# Minibinder replacements against a Paragonimus MD-2-related lipid-recognition domain-containing protein

Target sequence: MQAVKPYTRDALFSGFRNALRVTQILTRSYTFALAQSVHLKKVTLNDCEQEEDICSLDRNETMRLKIKFHTKRKVMGGTPKSCVTKRSGRKVCSDLTDSRANICNSIAPSCPLAKNKTYTYRLIDKATSFKYNGNLQFKLKDMQNKTFLCLKIAVDVN

Starting binder: GPKTTEELVAILYFLAIRRGISPEEFTRLLIEFFRERRAELERRLAEIPEGGEAEAEELEAEFRRRRNEALLARMQAAMARHQ

This is the structural model for those sequences.
């Protein structure tokens, strides 16, 4: 049995604040791909590190999303979809109506996406025009409207 | 009882200190728990067939609902090993 070590008040409170900070970070941030279609290799939003941080943005700020992923099947092309979930539980989704509506204009090296190859998707868009604290859900859908890439990014839009 | 994960962590921190777990070790255990749980969620999500967005959302919600129960069990086991 190990004796209890006396700690100063400052050391105990510093440890406590650190434990709470870690909890806040790690319960709010994560990224994942939907099963069987891709393996996510790297996701960045502006200069934001996606591993353990909430990405801070200003309203209408330019967002530069980059997704490096490895395919598990052939994908001929498709469309992007972006959604936020309001506090009521209601999803607000938007579709792009310009050349970005075709993901092939945003994928390197090019469409079609061969099986077992690495690709990079890049999107330039705007953050929400309203304050939002929550997850930005981002999806890529194929030509049959099936989601082959889905991820969530914790954001704080001020 | 604690409603948020932060509230549970607050309680568990001081219990762990009384059992001889250092502040540094408590934080290490906490990080390990969250990272392992994320990895498990990712493994479970990878098993969902293509087009299973509803199932994926339900699984994620289940992991969130059970987070506090799982954290309590993990930290009680750690405290038992320290005596």
């Amino acid at each position: 049995m190990q004796a209890v070590k006396p700690y100063t008040r400052d050391a105990l409170f510093s440890g406590f604040r650190n434990a709470l900070r870690v909890t806040q970070i790690l319960t709010r941030s994560y990224t994942f791909a939907l099963a069987q279609s891709v393996h996510l290799k790297k996701v960045t939003l502006n200069d934001c590190e996606q591993e353990e941080d909430i990405c801070s943005l200003d309203r209408n700020e330019t967002m530069r999303l980059k997704i490096k992923f490895h395919t598990k099947r052939k994908v001929m092309g498709g469309t992007p979809k972006s959604c936020v979930t309001k506090r009521s539980g209601r999803k607000v989704c938007s579709d792009l109506t310009d050349s970005r509506a075709n993901i092939c204009n945003s994928i390197a090296p090019s469409c079609p996406l061969a099986k077992n190859k690495t690709y990079t998707y890049r999107l330039i868009d705007k953050a929400t025009s309203f304050k939002y604290n929550g997850n930005l859900q981002f999806k890529l859908k194929d030509m049959q409207n099936k989601t082959f890439l889905c991820l969530k990014i914790a954001v704080d839009v001020n | 009882g604690p409603k948020t994960t932060e509230e549970l962590v607050a309680i568990l921190y001081f219990l762990a200190i009384r059992r001889g777990i250092s502040p540094e070790e408590f934080t290490r255990l906490l990080i390990e728990f969250f990272r392992e749980r994320r990895a498990e969620l990712e493994r479970r999500l990878a098993e969902i067939p293509e087009g299973g967005e509803a199932e994926a959302e339900e699984l994620e919600a289940e992991f969130r609902r059970r987070r506090n129960e799982a954290l309590l069990a993990r930290m009680q086991a750690a405290m038992a090993r320290h005596q």

All structures and binding changes here are computed predictions, and none is measured.

## The binder's loop and helix 3

Mutant E42Q+E50M+E53D is predicted to bind more strongly than the starting binder. Q42 gains packing on target F32. M50 rests against target D142, giving up the glutamate's hydrogen bond to target S37 and salt bridge to R73. D53 keeps the links to target K139 and T147 and also pairs with K141. Credit cannot be divided among the replacements, which together form the new baseline.

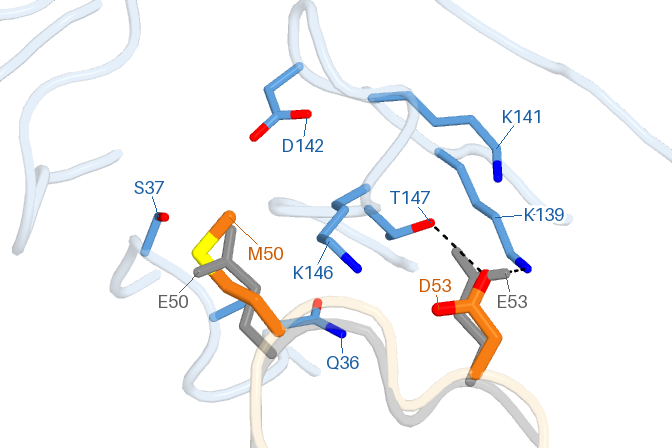
E50M+E53D near target S37, K139, K141, D142 and T147, with old side chains gray, new ones orange and target residues blue. Only one of the repeated predictions is pictured each time, with dashes for its possible hydrogen bonds; some don't hold up in repeat predictions, and the text doesn't count them.

Mutant E60Q is classed as sharply reducing predicted affinity. E60 hydrogen-bonds to target Y30 and forms a salt bridge with K152, whereas Q60 only lies against target F32. The side chains are nearly the same size, so the negative charge probably matters. E60 stays.

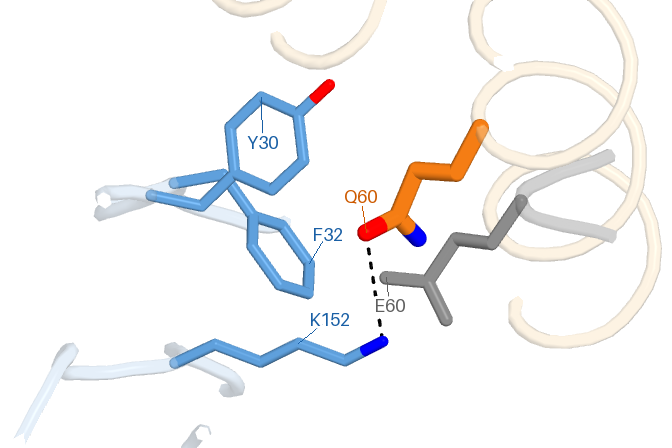
E60Q with target Y30, F32 and K152.

## Facing the target's helical stretch

Given Y13D+T27M+G52Q, binding is expected to fall far short of the baseline, and no reliable bound structure emerges. In the baseline, binder Y13 covers target G15 and F16 and hydrogen-bonds to the backbone of L12 and F16, while binder T27 and G52 make little contact. A short, charged aspartate plausibly suits that nonpolar patch poorly, though it is not tested alone. The set is dropped.

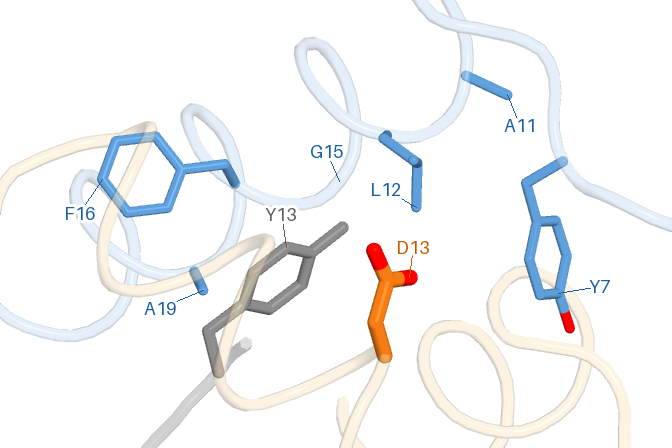
Y13D, overlaid on the earlier design's pose, with target L12, G15, F16 and A19.

For T27R, predicted binding is essentially unchanged. The binder's threonine only grazes target G15, N18, A19 and V22, and arginine settles against V22. This position seems to have room for a long side chain without profiting from it. The baseline keeps threonine.

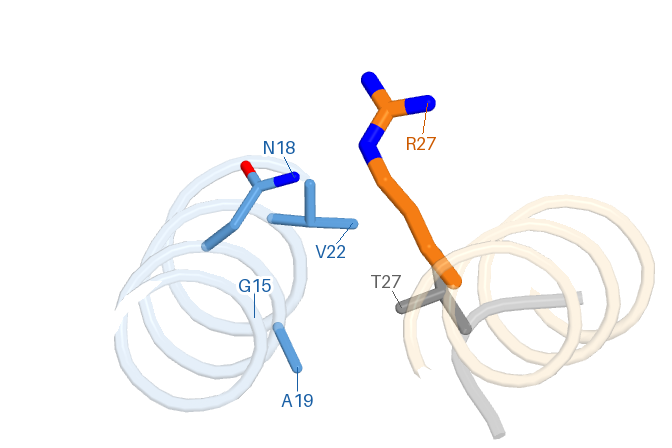
T27R with target G15, N18, A19 and V22.

## Where helix 2 meets the loop

Mutant I48N is predicted to bind less strongly than the baseline. I48 brushes target A35 and Q36, while asparagine finds no lasting partner, and binder R35 loses its salt bridge to target E52. The nonpolar side chain may help position the loop, and it stays.

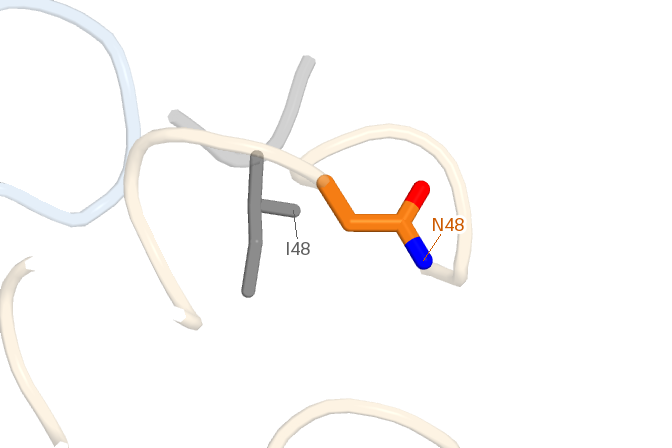
I48N, with no target residue close enough to be drawn.

A46V is classed as a large loss in predicted affinity. Alanine lightly touches target L34 and A35, and valine instead skims A33. Binder M50 gains contact with target L34, and the same R35 salt bridge disappears. These small shifts hardly explain the loss, although a branched side chain may fit this helix end poorly. A46 is retained.

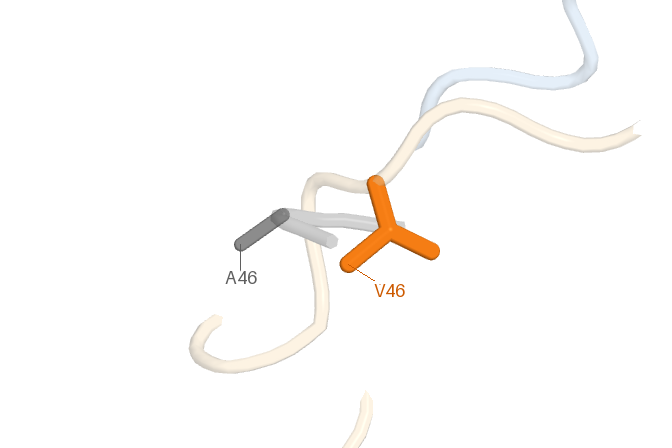
A46V, with the old binder overlaid on the new pose and no target residue close enough to be drawn.

## The hydrophobic face of helices 1 and 2

With F34M, the binder is expected to surpass the baseline by a wide margin. Phenylalanine packs against target T23, L26 and T27, and methionine keeps the latter two. Binder E6 and R38 gain salt bridges to target R28 and E51, respectively, and binder R35 moves onto target L26. A slimmer, flexible side chain may let the helices seat better. R35 again loses target E52, so that pairing appears dispensable. This mutant becomes the baseline.

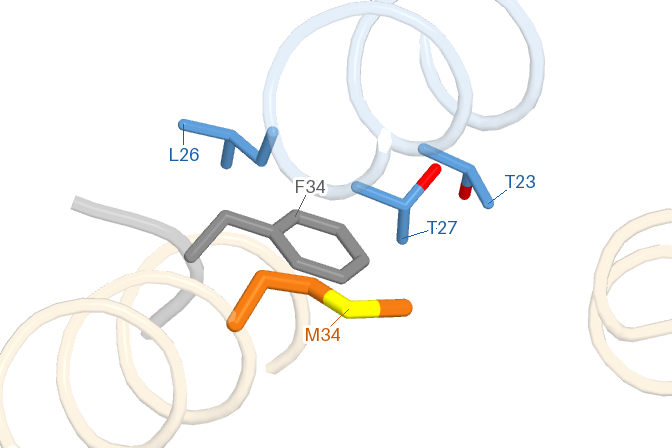
F34M with target T23, L26 and T27.

For A10M+L30Y+P49V, modelled binding deteriorates severely, leaving no dependable pose. In the baseline, binder A10 sits against target F16 and binder L30 against A19, while P49 is peripheral. Larger side chains at 10 and 30 could crowd the helical contact, but their effects cannot be separated from P49V. None is kept.

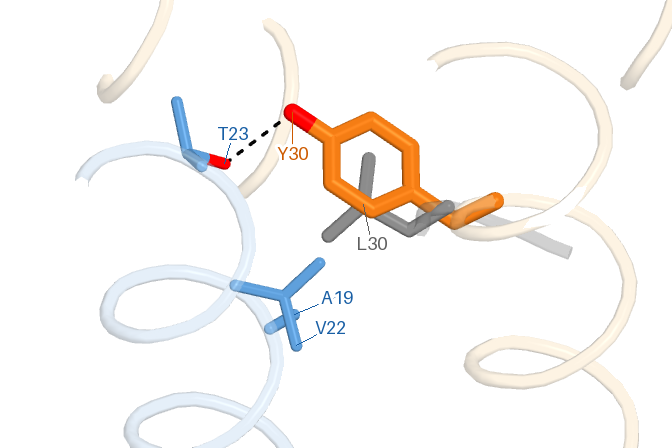
L30Y with target A19, V22 and T23.

Mutant V9Y+R67H is predicted to bind far less strongly than the baseline, and its placement is also uncertain. Binder V9 normally nestles among target A19, L20 and T23, and binder R67 leans on target T27. Tyrosine may be too bulky, or histidine too short. Both are discarded.

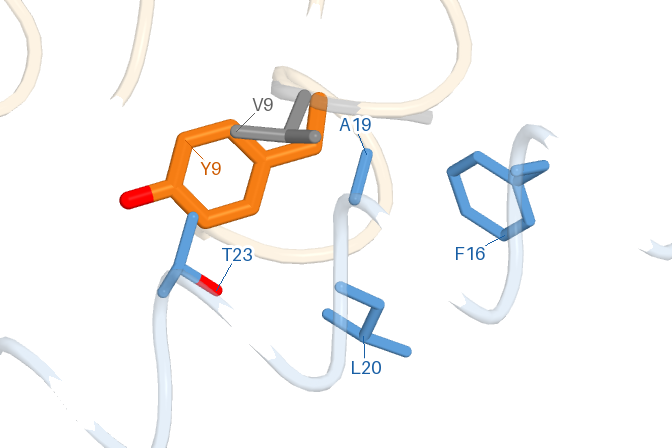
V9Y with target F16, A19, L20 and T23.

M34L+N68D is classed as enhancing predicted affinity. Leucine keeps target L26 and trades T27 for T23. Binder R38 gains packing on target L26, and binder L45 on target Y30. Position 68 has no persistent target contact in either form, which makes leucine the likelier contributor, though it is not isolated. Both replacements join the baseline.

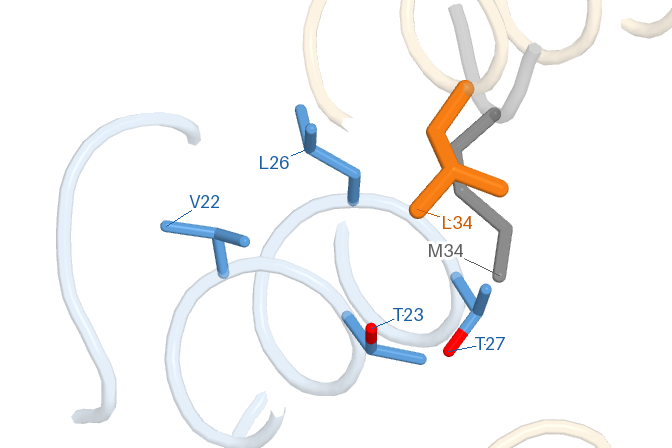
M34L with target V22, T23, L26 and T27.

## Along helix 2 and through the loop

Given I31T+Q42N+L45M, binding is expected to fall well below the baseline. Binder I31 packs against target V22 and L26, which threonine scarcely reaches. N42 preserves the hydrogen bond to the backbone of target T31, but positions 42 and 45 both lose target Y30, with M45 holding only F32. Thinner packing on both helix and strand is a plausible cause. The set is rejected.

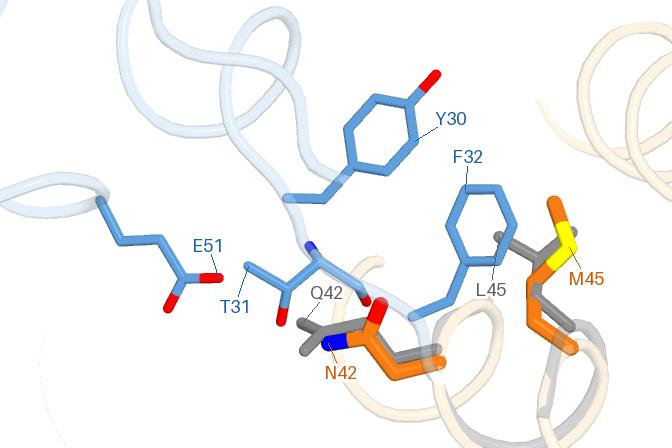
Q42N+L45M with target Y30, T31, F32 and E51.

For L34S, predicted binding drops steeply. Serine loses target T23 and only grazes L26. Despite some new packing elsewhere, binder E6 loses target Q24 and R28, and binder V9 loses A19. Position 34 apparently needs nonpolar bulk, even though the aromatic ring fares worse than methionine. Leucine stays.

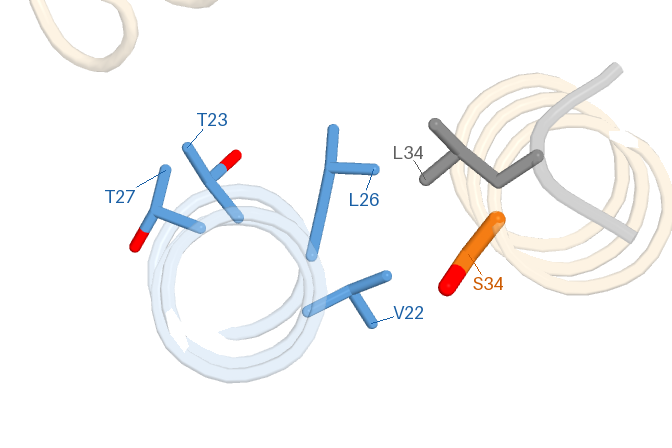
L34S with target V22, T23, L26 and T27.

Mutant F26M+R38H+E47D is predicted to bind much more weakly than the baseline and yields no trustworthy pose. Binder F26 normally rests on target A19, and E47 is marginal. Binder R38 lies against target L26 and Y30, hydrogen-bonds to the backbone of S29 and pairs with E51. The shorter, mostly neutral histidine is unlikely to do all this, though it cannot be blamed alone. Nothing carries forward.

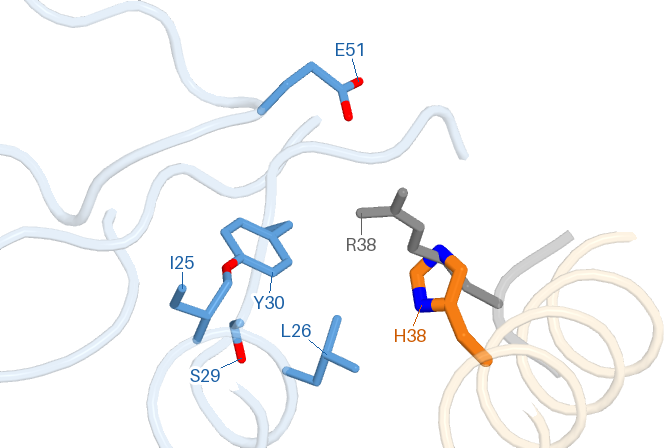
R38H with target L26, S29, Y30 and E51.

L45A is classed as strongly reducing predicted affinity. Leucine spans target Y30 and F32, whereas alanine reaches only F32. Binder R38 also loses target L26 and S29, and binder E6 its salt bridge to R28. Covering both aromatic rings seems to steady the wider interface, consistent with the earlier mutant containing L45M. L45 remains.

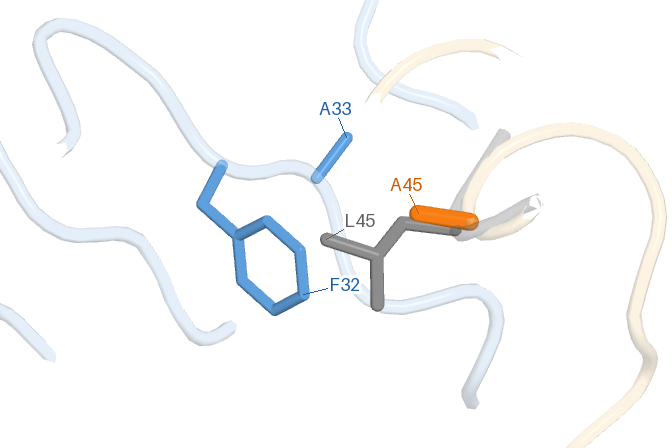
L45A, with the old binder overlaid on the new pose, beside target F32 and A33.

With L34M+E47Q, the binder is expected to fall short of the baseline. Methionine shifts from target T23 back to T27, and Q47 loses the glutamate's faint contact with target Q36. Binder R38 and L45 give up the packing gained with M34L+N68D, while M50 and D53 add contacts. This supports a preference for leucine at 34, although E47Q may contribute. The baseline stands.

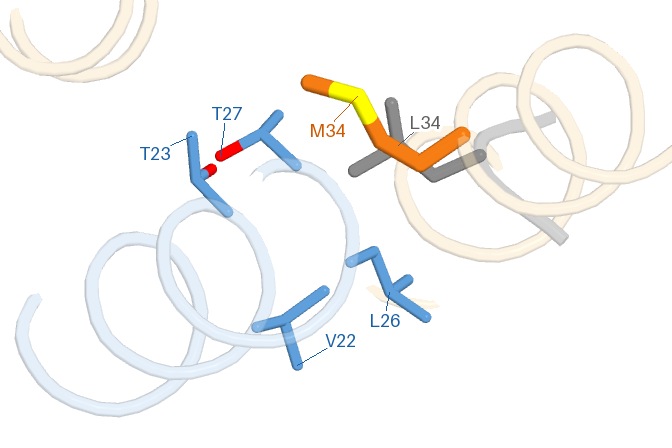
L34M with target V22, T23, L26 and T27.

For I31P+G52A+D53E, modelled binding worsens greatly, and no credible pose is found. In the baseline, binder I31 covers target V22 and L26, G52 grazes target L34, and D53 engages target K139 and T147. Glutamate at 53 reaches those partners in the starting binder, so a proline disrupting helix 2, or the loss of a flexible loop glycine, is more suspect. The set is dropped.

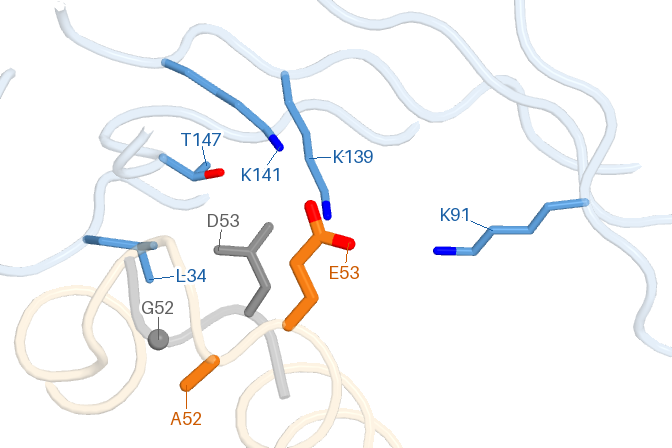
G52A+D53E, overlaid on the earlier design's pose, with target L34, K139, K141 and T147.

## The whole interface

The best design carries F34L+E42Q+E50M+E53D+N68D. It has a confidently modelled interface and is predicted to bind far more strongly than the starting binder.

Final binder: GPKTTEELVAILYFLAIRRGISPEEFTRLLIEFLRERRAELQRRLAEIPMGGDAEAEELEAEFRRRRDEALLARMQAAMARHQ

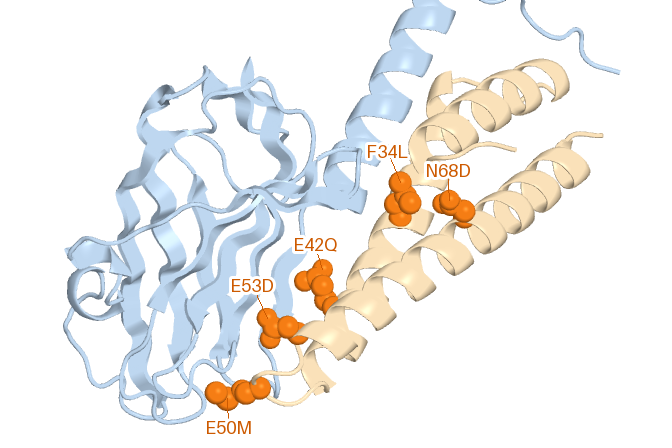
The final complex, with the target pale blue, the binder pale orange and side chains that differ from the start as orange spheres.

Against the target's helical stretch, the predictions favor a close-fitting nonpolar face. Binder position 34, beside target T23 and L26, does best with a medium aliphatic side chain: methionine beats phenylalanine, leucine appears better still, and serine does poorly. Binder V9, A10, Y13, F26, L30 and I31 complete this face, though they are only replaced in combinations.

Along the target's strand, the predictions favor binder L45 across target Y30 and F32, a small A46, a nonpolar I48 and a negative charge at 60 for target K152. The best design also uses Q42 against the backbone of target T31, R38 against target E51, M50 among target L34, R73, D142 and F148, and D53 against target K139.

The predictions argue against neutralizing binder E60, shrinking the side chains at 34 or 45, branching at 46 and placing asparagine at 48. More tentatively, they disfavor added bulk at 9, 10 or 30, a charge at 13 and proline within helix 2.